# Reshaping a Nanobody for an Arginine-Studded Helical Surface

The target is the terminase small subunit from Smoothievirus, a member of the protein family that helps phages recognize their DNA for packaging. The binder is a nanobody, which reaches the target mainly through three loops: CDR1, CDR2 and CDR3.

Target sequence: MTPAEHYRAAVDLARESDQLARAILNQRSSVDPLNPVSMARLNGSISRVEQLQMRAQTQALLSIAAANLPLTALIGADADPED

Starting nanobody: EVQLVESGGGLVQPGGSLRLSCAASGRTSIIGTMAWFRQAPGQEREFVAGIYTFTDETLYADSVRGRFTNSRDNSKNTLYLQMNSLRAEDTAVYYCAADTNLLSDASTDPNSYDYWGQGTLVTVSS

Here is the predicted structure of the unmutated complex.
């Protein structure tokens, strides 16, 4: 993947995480804190938000790492001049 | 928005097996329950199986319990229905459905589902 592709993936994952977090907040009146099943579903949905956020961070870091690839390629390319 | 596309329907003999797929696309992170419904000619849509997408809890109609298995492919946003020991009464159009009720129990009422696929025909005949 190119740096731009990693960056776009990170942005898309962050948008999904924010949309899900807003949906959870909009439905918070459905939570029954005295019902363990209701709390498990809340915790599961929050965990999905967190997983999306971690994936977005990973893609952002890969965007940075992939941007450093040209320096490595230039070092290797100097070892094999055509003329 | 969420789009659902079913596939895998066809003609199969009694006692045979078939696997249906439902591919979800769009803003799928907000899906709470994915479910299969079926509709035979002249009948109302009948709940078949459901799965709660962030806990993988499953619910089956009594008529299919032990014969059908609901599962998901986490990497592809795809819901599967494995149908074994098929009978003539399983003949129907099978629909994939999804709701956005993240914090409520899965519903067997088709009116609770916000998104529907086009359906895939399953025919069980000798």
């Amino acid at each position: 993947m190119t740096p731009a592709e990693h960056y776009r993936a990170a942005v898309d994952l962050a948008r999904e995480s924010d949309q899900l977090a807003r949906a959870i907040l909009n439905q918070r009146s459905s939570v029954d804190p005295l019902n363990p099943v209701s709390m498990a579903r809340l915790n599961g949905s929050i965990s999905r938000v967190e997983q999306l956020q971690m994936r977005a961070q990973t893609q952002a870091l890969l965007s940075i790492a992939a941007a450093n690839l040209p320096l490595t390629a230039l070092i290797g390319a100097d070892a094999d001049p055509e003329d | 928005e969420v789009q659902l596309v079913e596939s895998g329907g066809g003609l199969v003999q009694p006692g045979g097996s078939l696997r249906l797929s439902c591919a979800a696309s769009g803003r799928t992170s907000i899906i709470g329950t994915m479910a299969w419904f079926r509709q035979a000619p002249g009948q109302e849509r009948e709940f078949v199986a459901g799965i709660y997408t962030f806990t993988d809890e499953t619910l089956y109609a009594d008529s299919v319990r032990g014969r059908f298995t609901n599962s998901r492919d986490n990497s592809k946003n795809t819901l599967y229905l494995q149908m074994n020991s098929l009978r003539a009464e399983d003949t129907a159009v099978y629909y994939c459905a999804a709701d956005t009720n993240l914090l409520s129990d899965a519903s067997t009422d088709p009116n609770s589902y916000d998104y529907w696929g086009q359906g895939t025909l399953v025919t069980v005949s000798s």

Residues are numbered sequentially along each chain as shown.

The site poses a mixed chemical problem. Target residues L20, A23, I24, V37 and L42 offer greasy surface, while R28, R41 and R48 bring positive charge and long, flexible side chains. Q19, Q27, S30, N35 and S45 add polarity. A binder must bury the greasy part without leaving the arginines poorly partnered.

In the starting model, binder residues L102 and L103 in CDR3 cover much of the greasy patch. E57 in CDR2 and D105 in CDR3 form salt bridges with target R41, while CDR1 and CDR2 reach R48. Structures and binding comparisons alike were computed by a model from predicted interfaces, not measured. Each variant below was compared with the baseline, the running best design, and replaced it only if it came out ahead.

## Variant 1: CDR1 and CDR2

The mutations were I31->T + Y52->S. The pair is disfavored by the calculation, so the baseline stayed. I31 had made a backbone hydrogen bond to target R48, and the Y52 ring had packed against target R41. No reliable pose emerged for the variant, so its new contacts are unknown. Serine is too small to replace the ring's surface, which may have contributed, but the two effects cannot be separated.

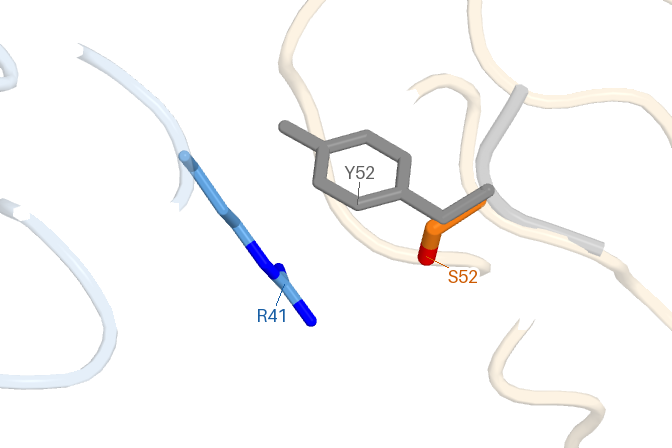
Y52->S laid onto the earlier design's pose, with the old side chain gray, the new one orange and target residue R41 blue. Throughout, dashed lines are the polar contacts of just the one model drawn; the text goes by what most predictions agree on, which may be fewer bonds.

## Variant 2: CDR1

I30->T, a single mutation, is a poorer predicted binder than the baseline, which was retained. I30 had only grazed target L20. Threonine is smaller and more polar, a plausible disadvantage beside a greasy neighbor, though such a slight contact explains little by itself. The variant's own pose was too uncertain to read.

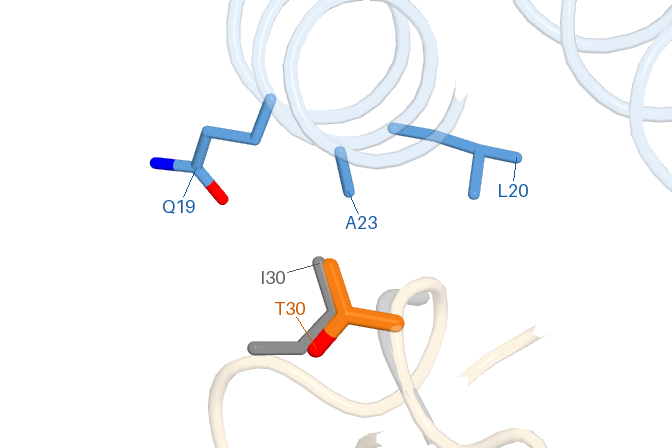
I30->T, drawn with target residues Q19, L20 and A23.

## Variant 3: CDR1

Here I31->D was tested alone. It underperforms in silico, and the baseline was unchanged. The original contact was a hydrogen bond from the backbone of I31 to target R48, not from its side chain. An acid near an arginine might look attractive, yet the prediction gave no benefit. With no dependable model of the variant, the contacts do not explain why.

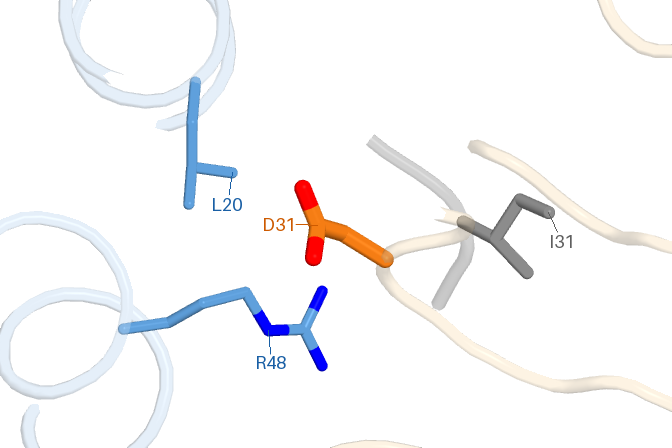
I31->D laid onto the earlier design's pose, with target residues L20 and R48.

## Variant 4: CDR2 and CDR3

This variant combined F54->Q + N101->Y + L102->I. It comes out behind in the prediction, leaving the baseline in place. F54 had packed on target G44, S45 and R48; L102 had covered L20, A23, I24 and Q27 while its backbone bonded to Q27. N101 had made only marginal contact with Q27. Glutamine gives up the greasy ring, and isoleucine has a different shape from leucine, but the blame cannot be divided among three mutations, and the variant's pose was unclear.

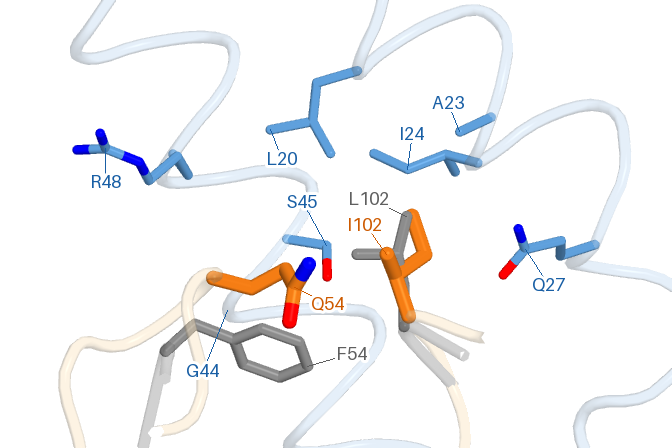
L102->I and F54->Q, with target residues L20, A23, I24, Q27, G44, S45 and R48.

## Variant 5: CDR2 and CDR3

F54->L + N101->D came next. The calculation places this pair behind the baseline, which carried on. Leucine remains greasy but lacks the flat aromatic face that F54 had set against target G44, S45 and R48. N101 had touched Q27 only lightly, so its change to an acid has no obvious contact to blame. Without a confident variant structure, neither mutation can be singled out.

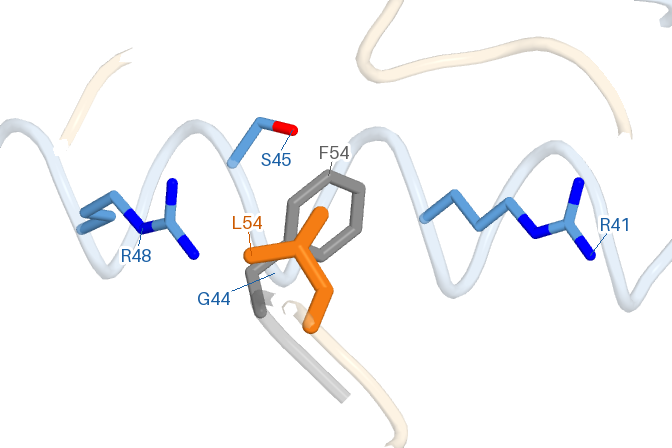
F54->L, with target residues R41, G44, S45 and R48.

## Variant 6: CDR2

The sole mutation was E57->H. In the prediction it is about level with the baseline, which was kept. E57 had formed a salt bridge with target R41; H57 had no steady contact, and the separate D105 salt bridge to R41 also disappeared. In exchange, G32 made a backbone hydrogen bond to R41, T33 bonded to R41, and Y52 packed on V37. These new contacts may have offset the lost charge pairing.

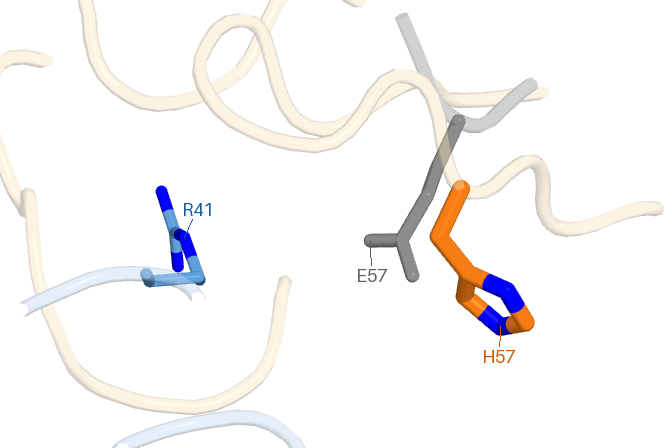
E57->H, with target residue R41.

## Variant 7: CDR1 and CDR3

I30->L + L102->G + S104->R were made together. This is a poorer predicted binder, and the baseline did not change. L102 had lain across target L20, A23, I24 and Q27, and glycine has no side chain with which to cover them. S104->R also places a positive charge near target R41, to which the S104 backbone had bonded. Either could be costly, but the combination isolates neither, and no trustworthy pose was available.

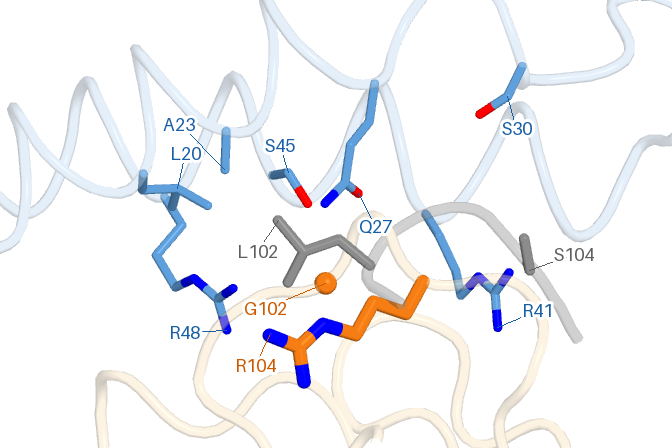
L102->G and S104->R, with target residues L20, A23, Q27, S30, R41, S45 and R48.

## Variant 8: CDR2 and CDR3

The mutations were Y52->N + S104->T + A106->V. Together they are disfavored by the calculation, and the baseline remained. Y52 had packed on target R41, S104 had bonded to R41 through its backbone, and A106 had made slight contact with the same arginine. Asparagine lacks the tyrosine ring, a possible source of loss, but the unclear variant pose and the other mutations leave that unproven.

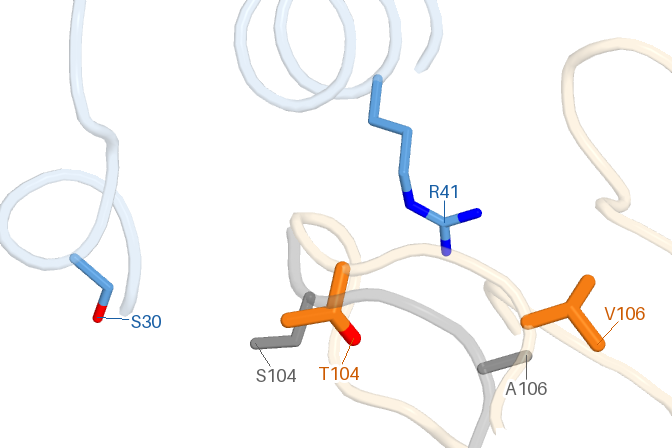
S104->T and A106->V, with target residues S30 and R41.

## Variant 9: CDR3

This variant carried N101->K + S104->N. It neither outperforms nor underperforms the baseline by any clear margin, so the baseline was kept. K101 still only skimmed target Q27, and N104 preserved the backbone hydrogen bond to R41. That bond does not come from the side chain, which may be why the substitution at 104 was tolerated here.

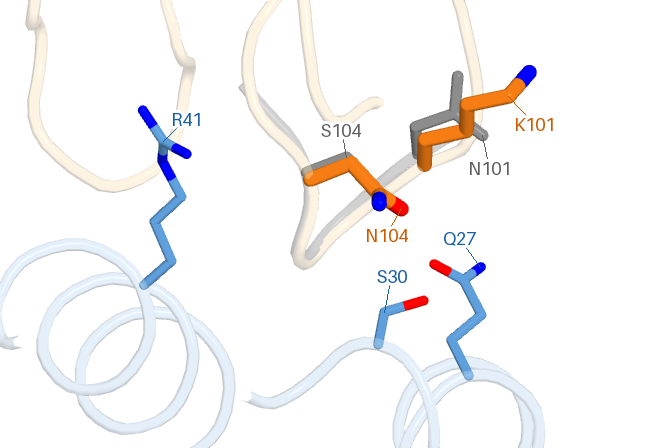
S104->N and N101->K, with target residues Q27, S30 and R41.

## Variant 10: CDR2 and CDR3

Y52->F + A106->S formed the next pair. It underperforms in silico and was not carried forward. Phenylalanine keeps an aromatic ring but loses tyrosine's hydroxyl; serine adds a small polar group where A106 had only lightly met target R41. Since Y52 had packed on R41, the ring was expected to matter, yet keeping it was not enough here. The contacts do not settle which mutation hurt.

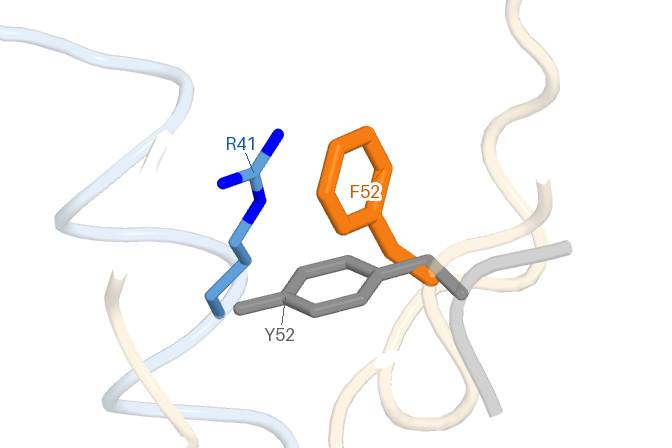
Y52->F, with target residue R41.

## Variant 11: CDR1 and CDR3

The combination was S29->D + L102->R + S104->T. It is a poorer predicted binder, so the baseline stood. S29 had bonded to target R48 through its backbone, as S104 had to R41. The likeliest problem is L102->R, which puts a charge where leucine had met the greasy residues L20, A23 and I24. That remains an inference: three mutations changed at once, and the resulting pose was not reliable.

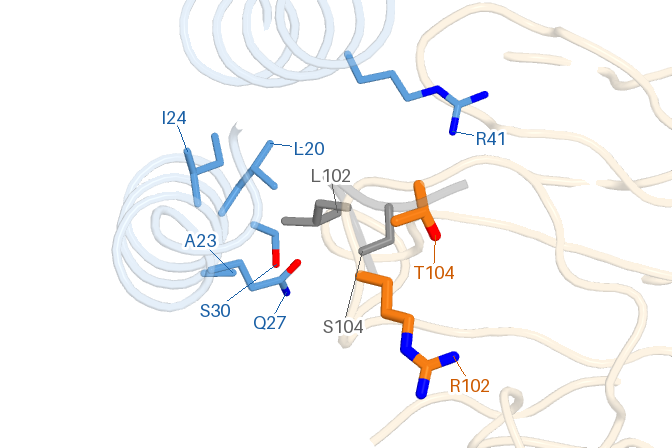
L102->R and S104->T laid onto the earlier design's pose, with target residues L20, A23, I24, Q27, S30 and R41.

## Variant 12: all three loops

R27->Y + F54->L + L103->S altered one residue in each CDR. The set comes out behind in the prediction, and the baseline was retained. R27 had bonded to and packed on target Q19, F54 had covered G44, S45 and R48, and L103 had packed on Q27 and L42. Serine offers much less greasy surface than leucine, a plausible cost, but not one this combination can isolate.

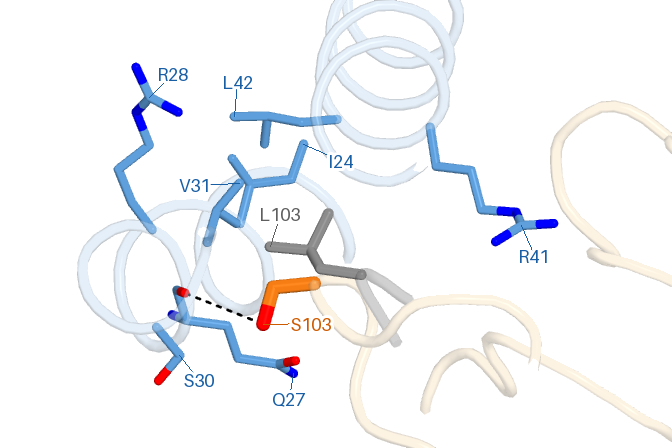
L103->S, with target residues I24, Q27, R28, S30, V31, R41 and L42.

## Variant 13: CDR1

I31->P was tried alone. The calculation disfavors it, and the baseline persisted. I31 had contributed a backbone hydrogen bond to target R48. Proline restricts the backbone and cannot donate the usual backbone hydrogen bond, so the loop may have been disturbed. No confident structure was available to test that idea.

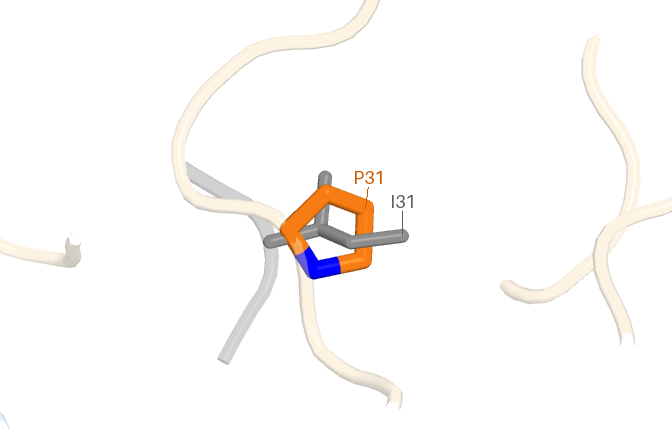
I31->P laid onto the earlier design's pose, where no target residue is close enough to be drawn.

## Variant 14: CDR2

The single mutation F54->D replaced a greasy ring with an acid. It outperforms the baseline in silico and became the new baseline. F54 had packed on target G44, S45 and R48; D54 packed on R41 and G44 and formed a salt bridge with R41. Opposite charges probably helped. Other contacts also shifted: G32 and N101 gained backbone bonds to R41 and Y52 packed on V37, while the T53 backbone bond to R48 and the D105 salt bridge to R41 were lost.

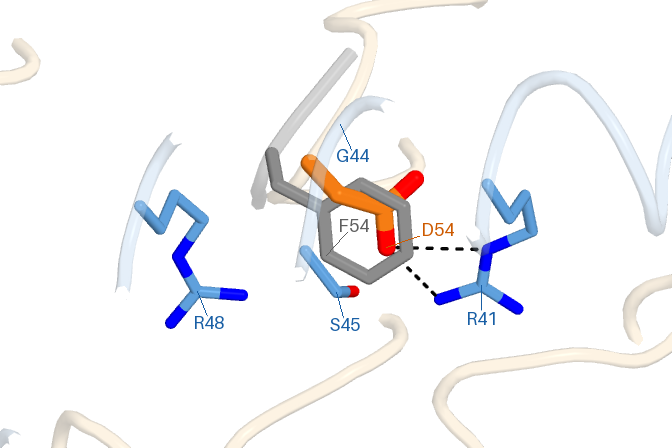
F54->D, with target residues R41, G44, S45 and R48.

## Variant 15: CDR2 and CDR3

Onto the D54 baseline went Y52->F + S104->T + A106->W. This is a far better predicted binder, and all three mutations were carried forward. F52 still packed on target V37 and R41, and T104 kept its backbone bond to R41. W106, like A106 before it, had no steady target contact. The listed contacts therefore do not explain the large gain, nor show which mutation produced it.

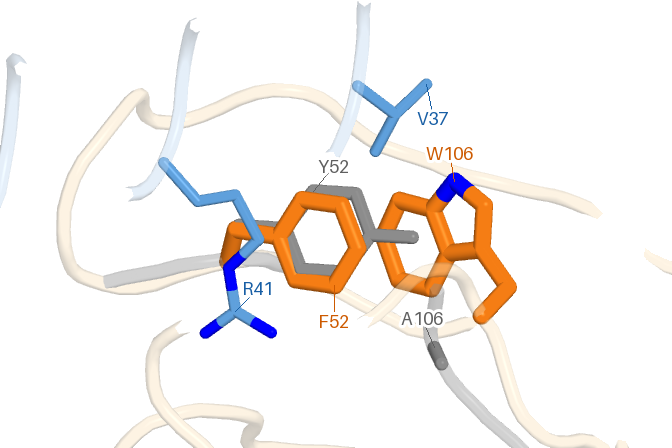
Y52->F and A106->W, with target residues V37 and R41.

## Variant 16: CDR2 and CDR3

D54->A + N101->K were introduced together. The pair comes out ahead in the prediction and became the baseline. A54 lost the salt bridge to target R41 but still packed on G44, while K101 kept the backbone bond to R41. T33 gained a hydrogen bond to R41. The acid at 54 was evidently dispensable in this context, though the gain cannot be assigned to either mutation.

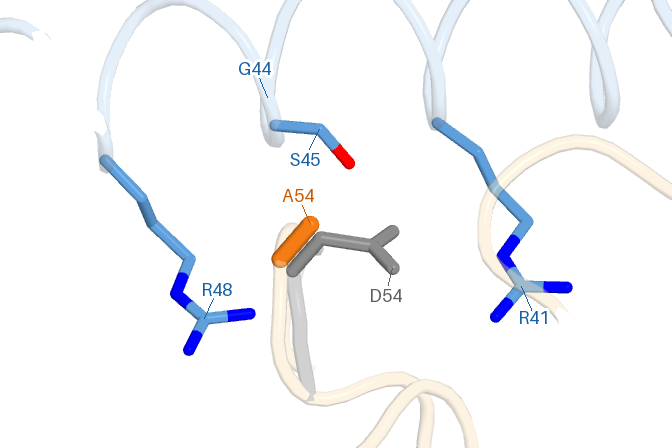
D54->A, with target residues R41, G44, S45 and R48.

## Variant 17: CDR1 and CDR2

The mutations were R27->K + T53->S + A54->Y. The calculation finds little to separate them from the baseline, which was kept. Y54 spread over target L20, G44, S45 and R48, K27 packed on Q19, and W106 gained packing on R41. Against that, S53 lost the bond to R48, as did the S29 backbone; I30 lost its packing on Q19 and G32 its backbone bond to R41. Added aromatic surface may simply have been offset by these losses.

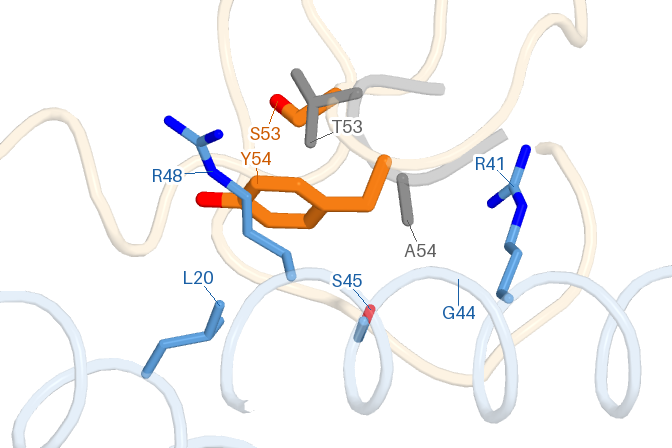
A54->Y and T53->S, with target residues L20, R41, G44, S45 and R48.

## Variant 18: CDR1 and CDR2

G32->L + T53->Y replaced two small residues with bulkier ones. The result is a far poorer predicted binder, and the baseline was left as it was. G32 had made a backbone bond to target R41, and T53 had hydrogen-bonded to R48. Extra bulk may have disrupted both places, but the pose was uncertain and the mutations were not tested separately.

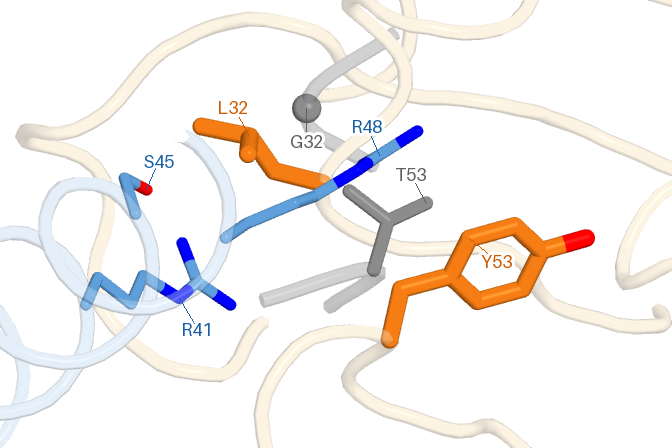
G32->L and T53->Y, with target residues R41, S45 and R48.

## What this target wants from a binder

The overall best design is Variant 16, predicted to be far better than the start. It carries Y52->F, F54->A, N101->K, S104->T and A106->W.

Final nanobody: EVQLVESGGGLVQPGGSLRLSCAASGRTSIIGTMAWFRQAPGQEREFVAGIFTATDETLYADSVRGRFTNSRDNSKNTLYLQMNSLRAEDTAVYYCAADTKLLTDWSTDPNSYDYWGQGTLVTVSS

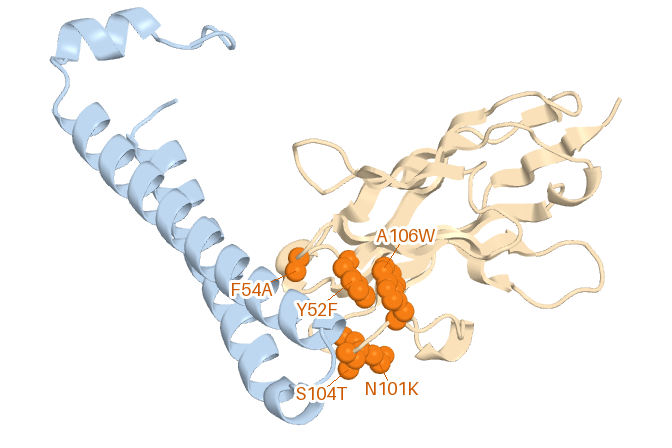
The whole final complex, with the target pale blue, the binder pale orange and the side chains that differ from the start shown as orange spheres.

The predictions favor a greasy CDR3 center. L102 covers target L20, A23, I24 and Q27, while L103 reaches I24, Q27, V31 and L42. Isoleucine, glycine and arginine at 102, and serine at 103, appeared only in losing combinations, so leucine is the safer choice at both, though no replacement was tested alone.

Around R41, they favor an aromatic residue at 52 and several backbone contacts. Serine and asparagine at 52 lost in combinations; phenylalanine lost in one and won in another, so context matters. At 104, asparagine and threonine could both keep the backbone bond, but threonine's results also varied with its companions.

Position 54 does not demand one chemistry. Aspartate helped alone, and alanine then succeeded alongside N101->K. Glutamine and leucine lost in combinations, while tyrosine came out level in one. More contact was not automatically better. Nor is the E57 salt bridge essential, since histidine there came out level.

In CDR1, isoleucine is favored at 30 and 31: threonine at 30, and aspartate or proline at 31, each lost alone. Small residues at 32 and 53 look prudent, because enlarging both together was strongly disfavored. Tryptophan at 106 belongs to the best design, but its own contribution remains unresolved.